The target is a bacterial protein containing a DUF86 domain. The site addressed here is mostly helical, with nonpolar side chains lying among charged ones, and the binder is a nanobody. All structures and effects on binding described here come from computer prediction, and none from laboratory measurement.

Target sequence: MSRHARARLNDITLACDAISRYVDRADSNDEIVFDAIRLRLLEIGEAVKDLGPEMFSTEPGVPWREIARMRDHLAHRYFDTAHAVVNATARDDIPLLAAATERLLAGIDEN

Starting nanobody: QVQLVESGGGLVQAGGSLRLSCTASGRTDRIRYYAWFRQAPGKEREFLATVNWIKGNTYYMDSVKGRFTISRDKGKNTVYLQMDSLKPEDTAVYYCTADPWPLVDLDYWGQGTQVTVSS

Computed backbone of the complex, before any changes:
């Protein structure tokens, strides 16, 4: 249980780190880079969905429910996911998510 | 339980300008993004632009970049879409949306405002 939760939170942290690196290189219309960001966003959504809402109760400022549902929308509307939306998520939201995930990891380590 | 009311649509000649407004009310405390979409007759809804309500950062589709400007007035709980250099192909119903995370749930939509651009 705690080991599973740590693994999924680590997955989120690694995906956020990857997205941050990709964004630094996404200064053009490089669709390969944006596809890589989209894939990492899907992985984040899956990890959040797998952990469930109780894991995130101490971080209510992050919209975890909407993040958990991101996989469903990205999978069904992949064609509709514009670079503008990917940029907004990667640049404005991922740092917030990463910080909250690190706080959750710290909480598990203390217990 | 967010209500969104668009206004400012109308008939305008090609090359003209319009400014749309979207006023939000209700439980807006979880909303982090407002966006504009449009739907032309016989076409699917098309995303145009979004603004991060907290940080103020704006993001645009290439099709409208340079012609349309999204902005916010936190004091009025209002989002604007300034539309310049309008073309007949901009004719559509324009909708405002509100989301906690960009374009995931799209649960909150206004009723729309018609923009008609004559040649």
């Amino acid at each position: 249980m705690s080991r599973h939760a740590r693994a999924r939170l680590n997955d989120i942290t690694l995906a956020c780190d990857a997205i941050s690196r990709y964004v630094d290189r996404a200064d053009s219309n490089d669709e390969i880079v944006f596809d890589a960001i989209r894939l990492r966003l899907l992985e984040i959504g899956e990890a959040v969905k797998d952990l469930g809402p109780e894991m995130f109760s101490t971080e209510p400022g992050v919209p975890w429910r909407e993040i958990a549902r991101m996989r469903d929308h990205l999978a069904h509307r992949y064609f509709d996911t514009a670079h503008a939306v990917v940029n907004a998520t990667a640049r404005d939201d991922i740092p917030l998510l990463a910080a909250a995930t690190e706080r959750l990891l710290a909480g598990i380590d203390e217990n | 339980q967010v209500q969104l009311v668009e206004s400012g649509g109308g008939l305008v000649q090609a090359g003209g300008s319009l400014r749309l407004s979207c006023t939000a009310s209700g439980r807006t405390d979880r909303i982090r993004y407002y966006a504009w979409f449009r739907q032309a007759p016989g076409k699917e809804r098309e995303f145009l632009a979004t603004v991060n309500w907290i940080k103020g950062n704006t993001y645009y589709m290439d099709s409208v970049k340079g012609r349309f400007t999204i902005s916010r007035d936190k004091g009025k709980n209002t989002v604007y879409l300034q539309m310049d250099s309008l073309k007949p192909e901009d004719t559509a119903v324009y909708y405002c949306t509100a989301d906690p995370w960009p374009l995931v749930d799209l649960d909150y939509w206004g009723q729309g405002t018609q923009v008609t651009v004559s040649s």

Residues are numbered sequentially along each chain, with no antibody numbering scheme. At the start, the binder's CDR3 loop lies against the target's P63, E66, I67, R69, M70, H73, V85, T89 and D93. CDR1 reaches the target's P63, E66, A88 and D93, while CDR2 and nearby framework residues cover parts of the stretch from A82 to D92. Every edit is to the binder, and each variant is compared with the working design, the best one so far.

Would a variant with L103Q and V104T in CDR3 outcompete the starting design? No, it is predicted to lose heavily. Beforehand, L103 rests on the target's V85, and V104 lies against its E66, R69, M70 and H73. With both made polar, no reliable bound arrangement emerges. Lost nonpolar packing is a plausible cause, though neither edit can be singled out, and both are dropped.

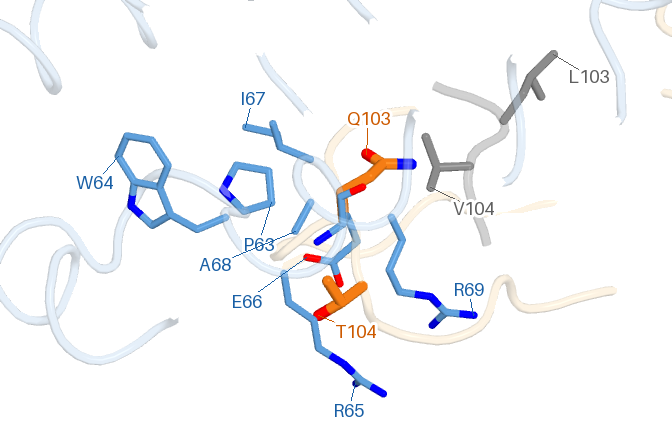
L103Q and V104T are overlaid on the earlier design's pose near target residues P63 to R69, with old side chains gray, new ones orange and the target's residues blue. The close-ups each come from a single predicted structure, whose polar contacts are dashed; the description keeps to bonds found in a majority of the models.

Is it true that D99S and V104G, both in CDR3, would leave binding unaffected? No, predicted binding rises. Position 99 has no lasting contact either way, and G104 gives up valine's packing, only grazing the target's E66 and H73. Elsewhere, the binder's W101 and P102 gain packing, R30 gains a hydrogen bond, and D105 no longer sits close to the like-charged target E66. The loop may be settling more comfortably, and the two edits enter the working design together.

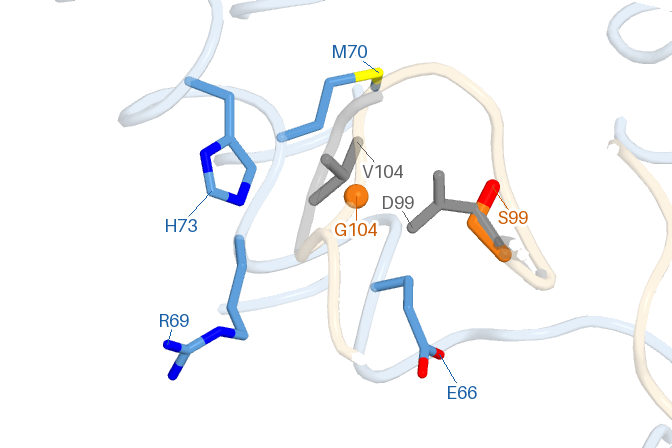
V104G and D99S are shown with target residues E66, R69, M70 and H73.

Does N57W in CDR2 reduce affinity for the target? Yes, predicted affinity falls sharply. N57 packs against the target's D92 and hydrogen-bonds to it, whereas the tryptophan variant finds no convincing pose. A bulky ring probably cannot fit where the small amide meets this carboxylate, so N57 stays.

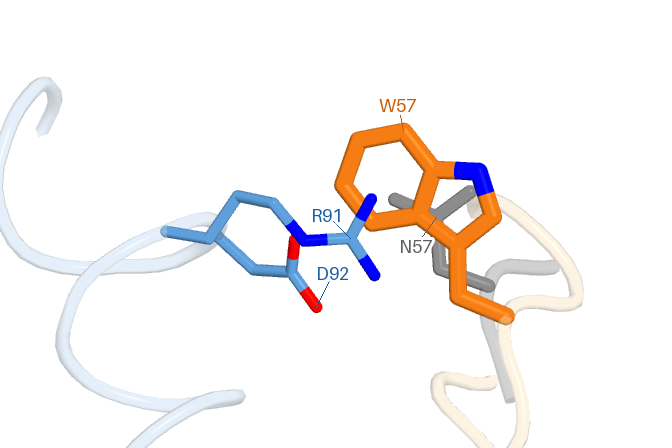
N57W is shown with target residues R91 and D92.

Would the P102A variant, edited in CDR3, outcompete the working design? Yes, it is predicted to win. P102 leans on the target's T89, while A102 leans on A88 and makes a backbone hydrogen bond to D93. Alanine has the backbone NH that proline lacks, which may explain the gain. Nearby contacts also shift, with the binder's Y33 leaving the target's A88 and W101 reaching its L97. The edit is kept.

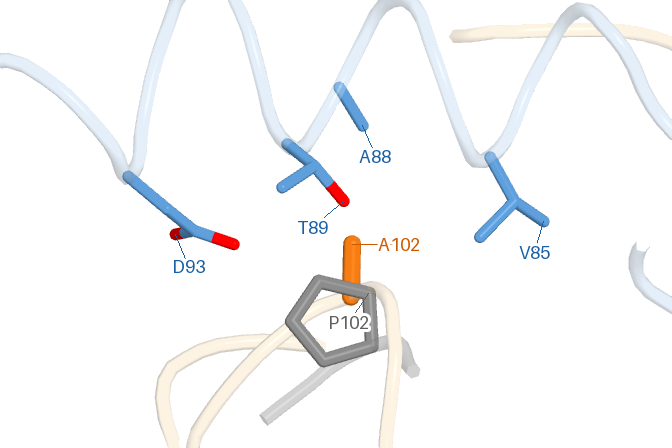
P102A is shown with target residues V85, A88, T89 and D93.

Is it true that N52L in CDR2 would leave binding unaffected? Yes, modelled binding is essentially unchanged. Leucine trades asparagine's hydrogen bond to the target's D92 for packing on the same residue. Meanwhile the binder's R32 gains a hydrogen bond to the backbone of D92 and a salt bridge with the target's D93. These changes may cancel out, and N52 is retained.

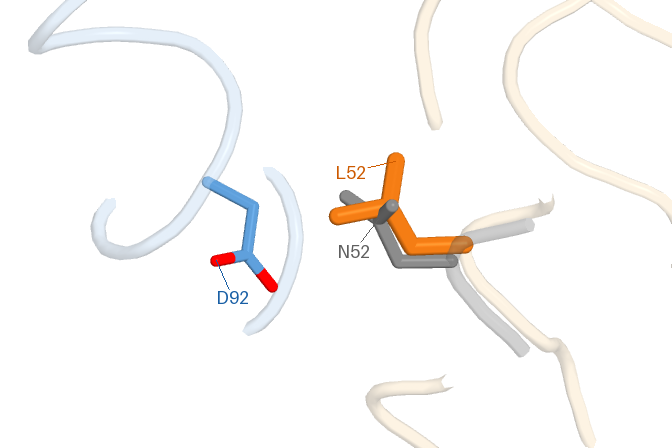
N52L is shown with target residue D92.

Does R32S in CDR1 reduce affinity? No, computed affinity seems steady. In this working design R32 only brushes the target's L96, so there is apparently little to lose when serine makes no lasting contact. The binder's N52 loses its hydrogen bond while K55 and P100 gain packing. The edit is not adopted.

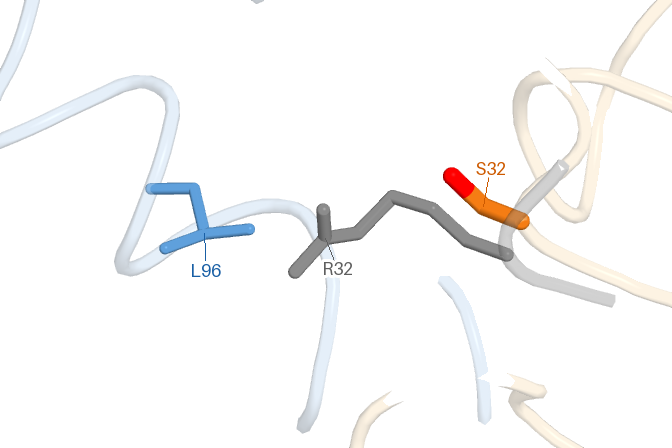
R32S is shown with target residue L96.

Would a variant with R32K in CDR1 and G104E in CDR3 outcompete the working design? No, it is expected to lose. Lysine, like arginine, is barely in contact. E104 packs on the target's E66 and forms a salt bridge with R69, but the binder's D105 loses its packing and backbone hydrogen bond with E66. Another acid beside E66 may cost more than the bridge returns, though this pair cannot prove it. Both edits are discarded.

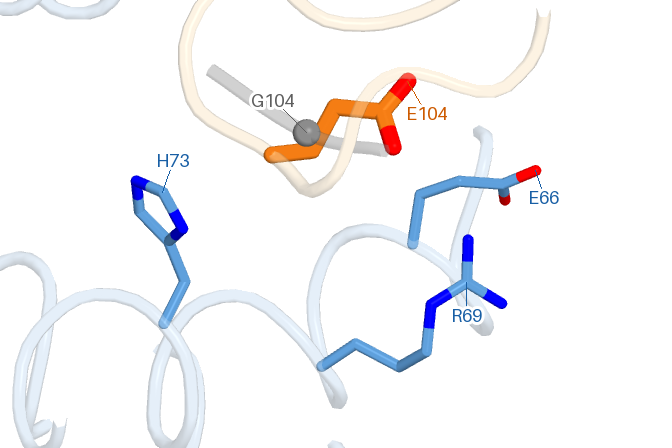
G104E is shown with target residues E66, R69 and H73.

Is it true that Y33W in CDR1 would leave binding unaffected? No, binding is predicted to rise. Y33 packs on the target's D93 and hydrogen-bonds to it. W33 does both and also covers the target's A88 and D92. The larger ring seems to add buried surface while still supplying a hydrogen-bond donor, and it joins the working design.

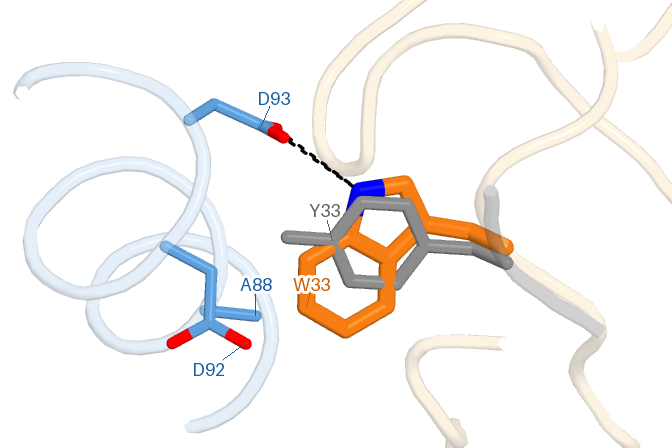
Y33W is shown with target residues A88, D92 and D93.

Does K55S in CDR2 reduce affinity? No, predicted affinity holds level. Lysine and serine both merely skim the target's D92, suggesting that the positive charge contributes little here. The binder's L103 gains contact with the target's H73 without a clear benefit, and K55 remains.

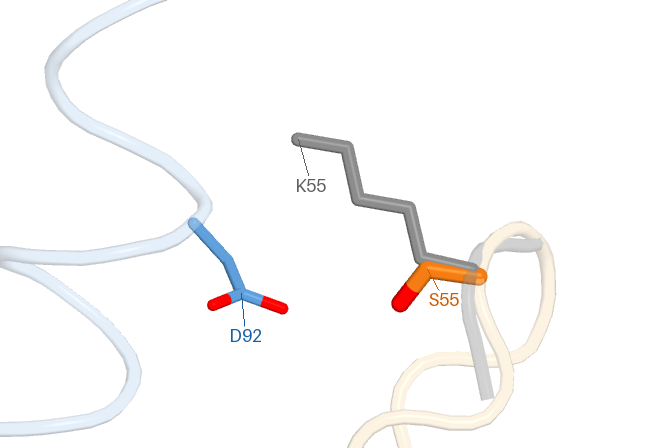
K55S is shown with target residue D92.

Would a variant with P100N and L103S in CDR3 outcompete the working design? No, it is predicted to lose by a wide margin. P100 sits on the target's P63 and E66. L103 by now packs against its M70, L74, V85 and T89, with a backbone hydrogen bond to T89. The variant has no dependable pose and is set aside. Both variants that make position 103 polar fare badly, hinting that this patch needs a nonpolar partner, but each carries a second edit.

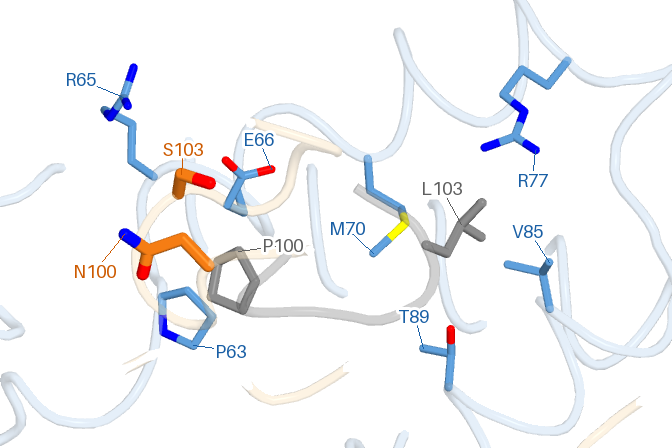
L103S and P100N are overlaid on the earlier design's pose, with target residues P63, R65, E66, M70, R77, V85 and T89.

Is it true that W101F in CDR3 would leave binding unaffected? Yes, the prediction barely moves. W101 fills a largely nonpolar patch formed by the target's P63, I67, M70, T89, D93, I94 and L97. Phenylalanine keeps all of these but I94 and L97, and the binder's L103 and D105 lose some packing. A smaller aromatic ring appears sufficient, but without a gain W101 stays.

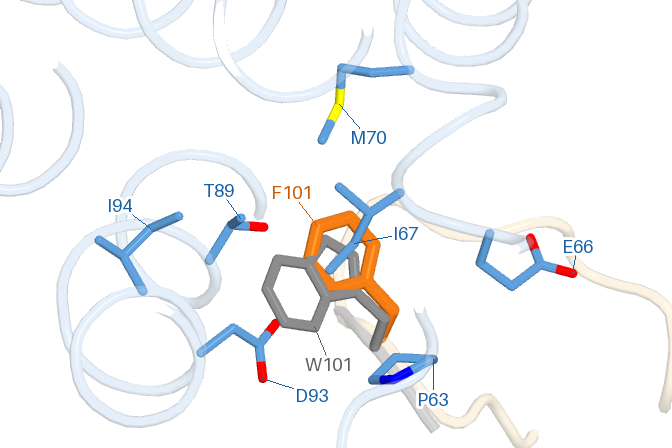
W101F is shown with target residues P63, E66, I67, M70, T89, D93 and I94.

Does W101S, at the same position, reduce affinity? Yes, modelled affinity decreases. Serine leaves the patch mostly empty, just grazing the target's P63, E66 and D93. The binder's L103 also loses its contact with the target's L74 and its hydrogen bond to T89. Taken with phenylalanine, this suggests that nonpolar bulk is what matters here. The edit is rejected.

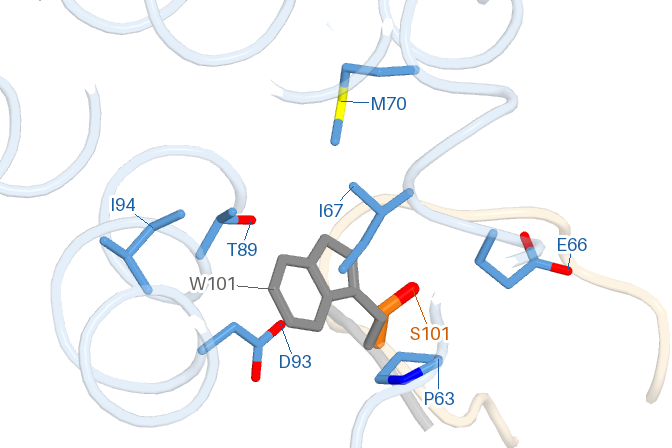
W101S is shown with target residues P63, E66, I67, M70, T89, D93 and I94.

Would a variant with T50L in CDR2 and L106W in CDR3 outcompete the working design? Yes, the prediction puts it ahead. T50 hardly reaches the target's A88, whereas L50 packs on both A84 and A88, whose small methyl groups suit a longer nonpolar partner. Position 106 has no lasting target contact before or after. The binder's R32 gains a hydrogen bond to the backbone of the target's D92, and D105 sheds some packing. Leucine offers the more visible explanation, but the edits are not separated, and both are carried forward.

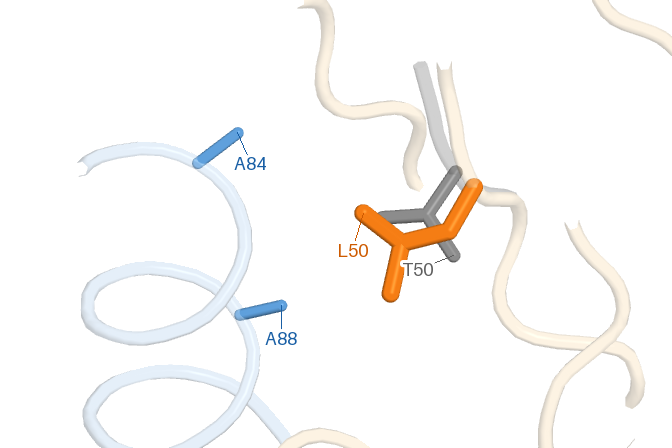
T50L is shown with target residues A84 and A88.

Is it true that P100S in CDR3 would leave binding unaffected? Yes, computed binding stays about the same. Serine keeps proline's contact with the target's P63 and loses the one with E66. Neither that contact nor the rigid ring seems essential, and the working design keeps P100.

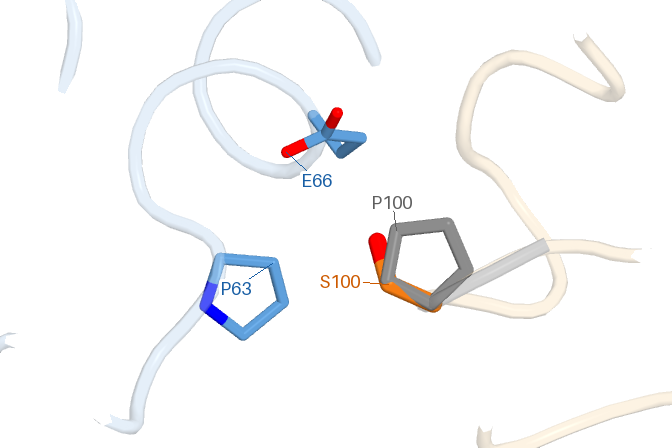
P100S is shown with target residues P63 and E66.

Do Y59W in CDR2 and G104V in CDR3 reduce affinity? Yes, predicted affinity drops steeply. Y59 lies along the target's A84, N87, A88, R91 and D92, hydrogen-bonding to D92. W59 loses N87 and D92, including that bond, while V104 adds packing on the target's E66. The binder's N57 and A102 lose packing too, although K55 gains a salt bridge. Extra bulk at either position may disturb the fit, and neither edit is kept.

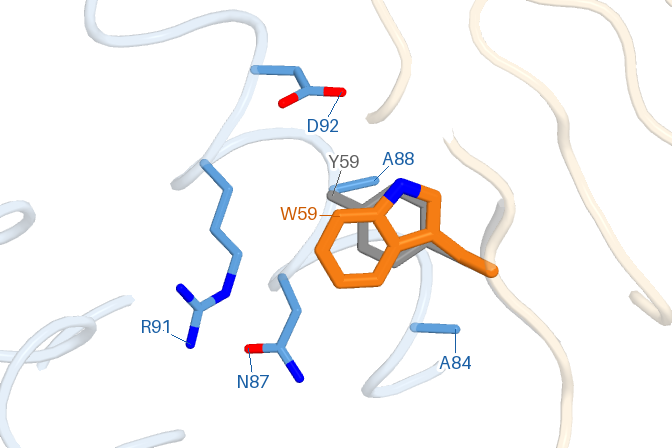
Y59W is shown with target residues A84, N87, A88, R91 and D92.

Would a variant with L50M in CDR2 and G104T in CDR3 outcompete the working design? Probably not, as they are predicted to be evenly matched. Methionine keeps the target's A88 and exchanges A84 for V85. T104 packs on the target's E66 and hydrogen-bonds to its backbone, while the binder's D107 comes close to that same acid. Gains and costs may balance, so the pair is left out, but position 104 evidently need not be glycine.

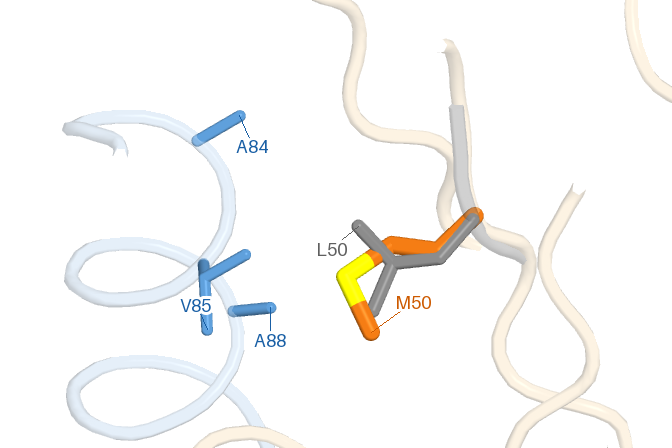
L50M is shown with target residues A84, V85 and A88.

Is it true that Y59N in CDR2 would leave binding unaffected? Yes, little change is predicted. Asparagine keeps only the target's A84 and A88, and the hydrogen bonds to its D92 from the binder's positions 59 and 52 both disappear. The contacts do not explain why this costs so little. Y59 stays.

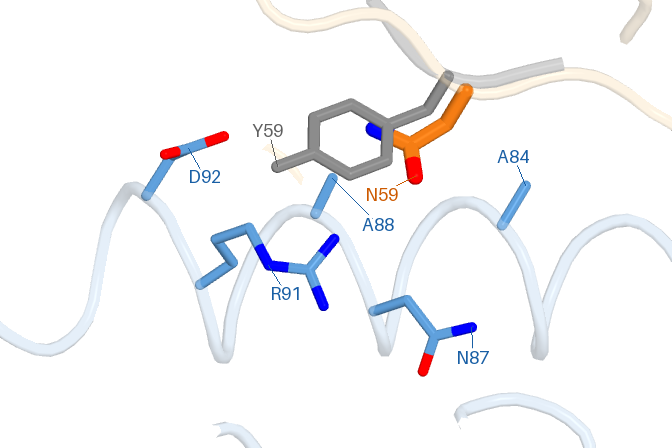
Y59N is shown with target residues A84, N87, A88, R91 and D92.

Does N52V in CDR2 reduce affinity? No, expected affinity is about the same. Like leucine earlier, valine replaces the hydrogen bond to the target's D92 with packing. That bond therefore looks replaceable, but the edit brings no advantage and is not taken up.

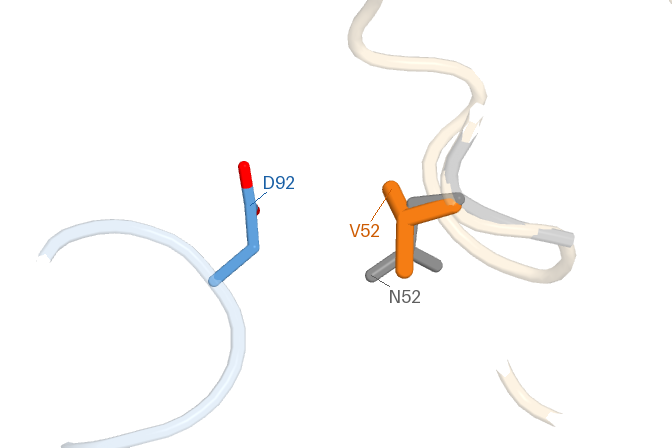
N52V is shown with target residue D92.

Would a variant with R32K in CDR1 and Y59V in CDR2 outcompete the working design? No, it is predicted to fall far behind. R32 now hydrogen-bonds to the backbone of the target's D92, forms a salt bridge with D93 and packs on L96, and lysine keeps none of this. V59 retains only the target's A84, and the binder's F47 and L50 lose packing on that helix. Each position has tolerated another substitution, although R32 was then less engaged, so the loss cannot be assigned to either edit. Both are dropped.

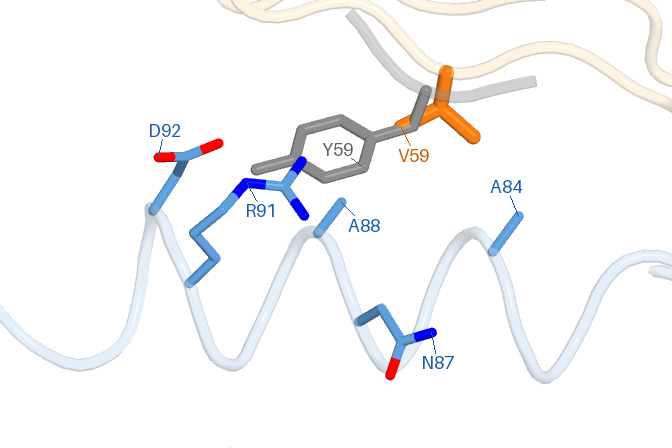
Y59V is shown with target residues A84, N87, A88, R91 and D92.

The best design overall carries Y33W, T50L, D99S, P102A, V104G and L106W. It is predicted to bind far better than the starting nanobody, with a confidently modelled interface.

Final nanobody: QVQLVESGGGLVQAGGSLRLSCTASGRTDRIRWYAWFRQAPGKEREFLALVNWIKGNTYYMDSVKGRFTISRDKGKNTVYLQMDSLKPEDTAVYYCTASPWALGDWDYWGQGTQVTVSS

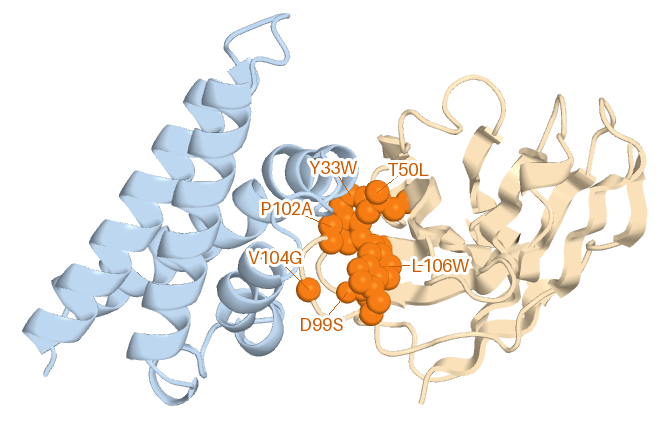
The whole final complex is shown with the target pale blue, the binder pale orange and the side chains that differ from the start as orange spheres.

The predictions favor a binder that covers this target's nonpolar patches. Binder position 101 wants an aromatic ring, tryptophan or phenylalanine, over the target's P63, I67, M70 and T89. Leucine at 103 appears to suit the target's M70, L74 and V85, though the evidence comes from paired edits. Between them, alanine at 102 is preferred to proline, probably because its backbone can bond to the target's D93. Binder F47 and a leucine or methionine at 50 cover the surface around the target's A84, V85 and A88.

At the target's acidic D92 and D93, the predictions favor hydrogen-bond donors that fit: tryptophan at binder position 33 and the small asparagine at 57, with R32 and Y59 also making bonds in the best design. Positions 52, 55 and 100 accept some substitutions, and 104 does well as glycine and can accommodate threonine. The clearest things to avoid are tryptophan at 57 and serine at 101. Paired edits also caution against a polar residue at 103, glutamate or valine at 104, tryptophan or valine at 59, and lysine at 32.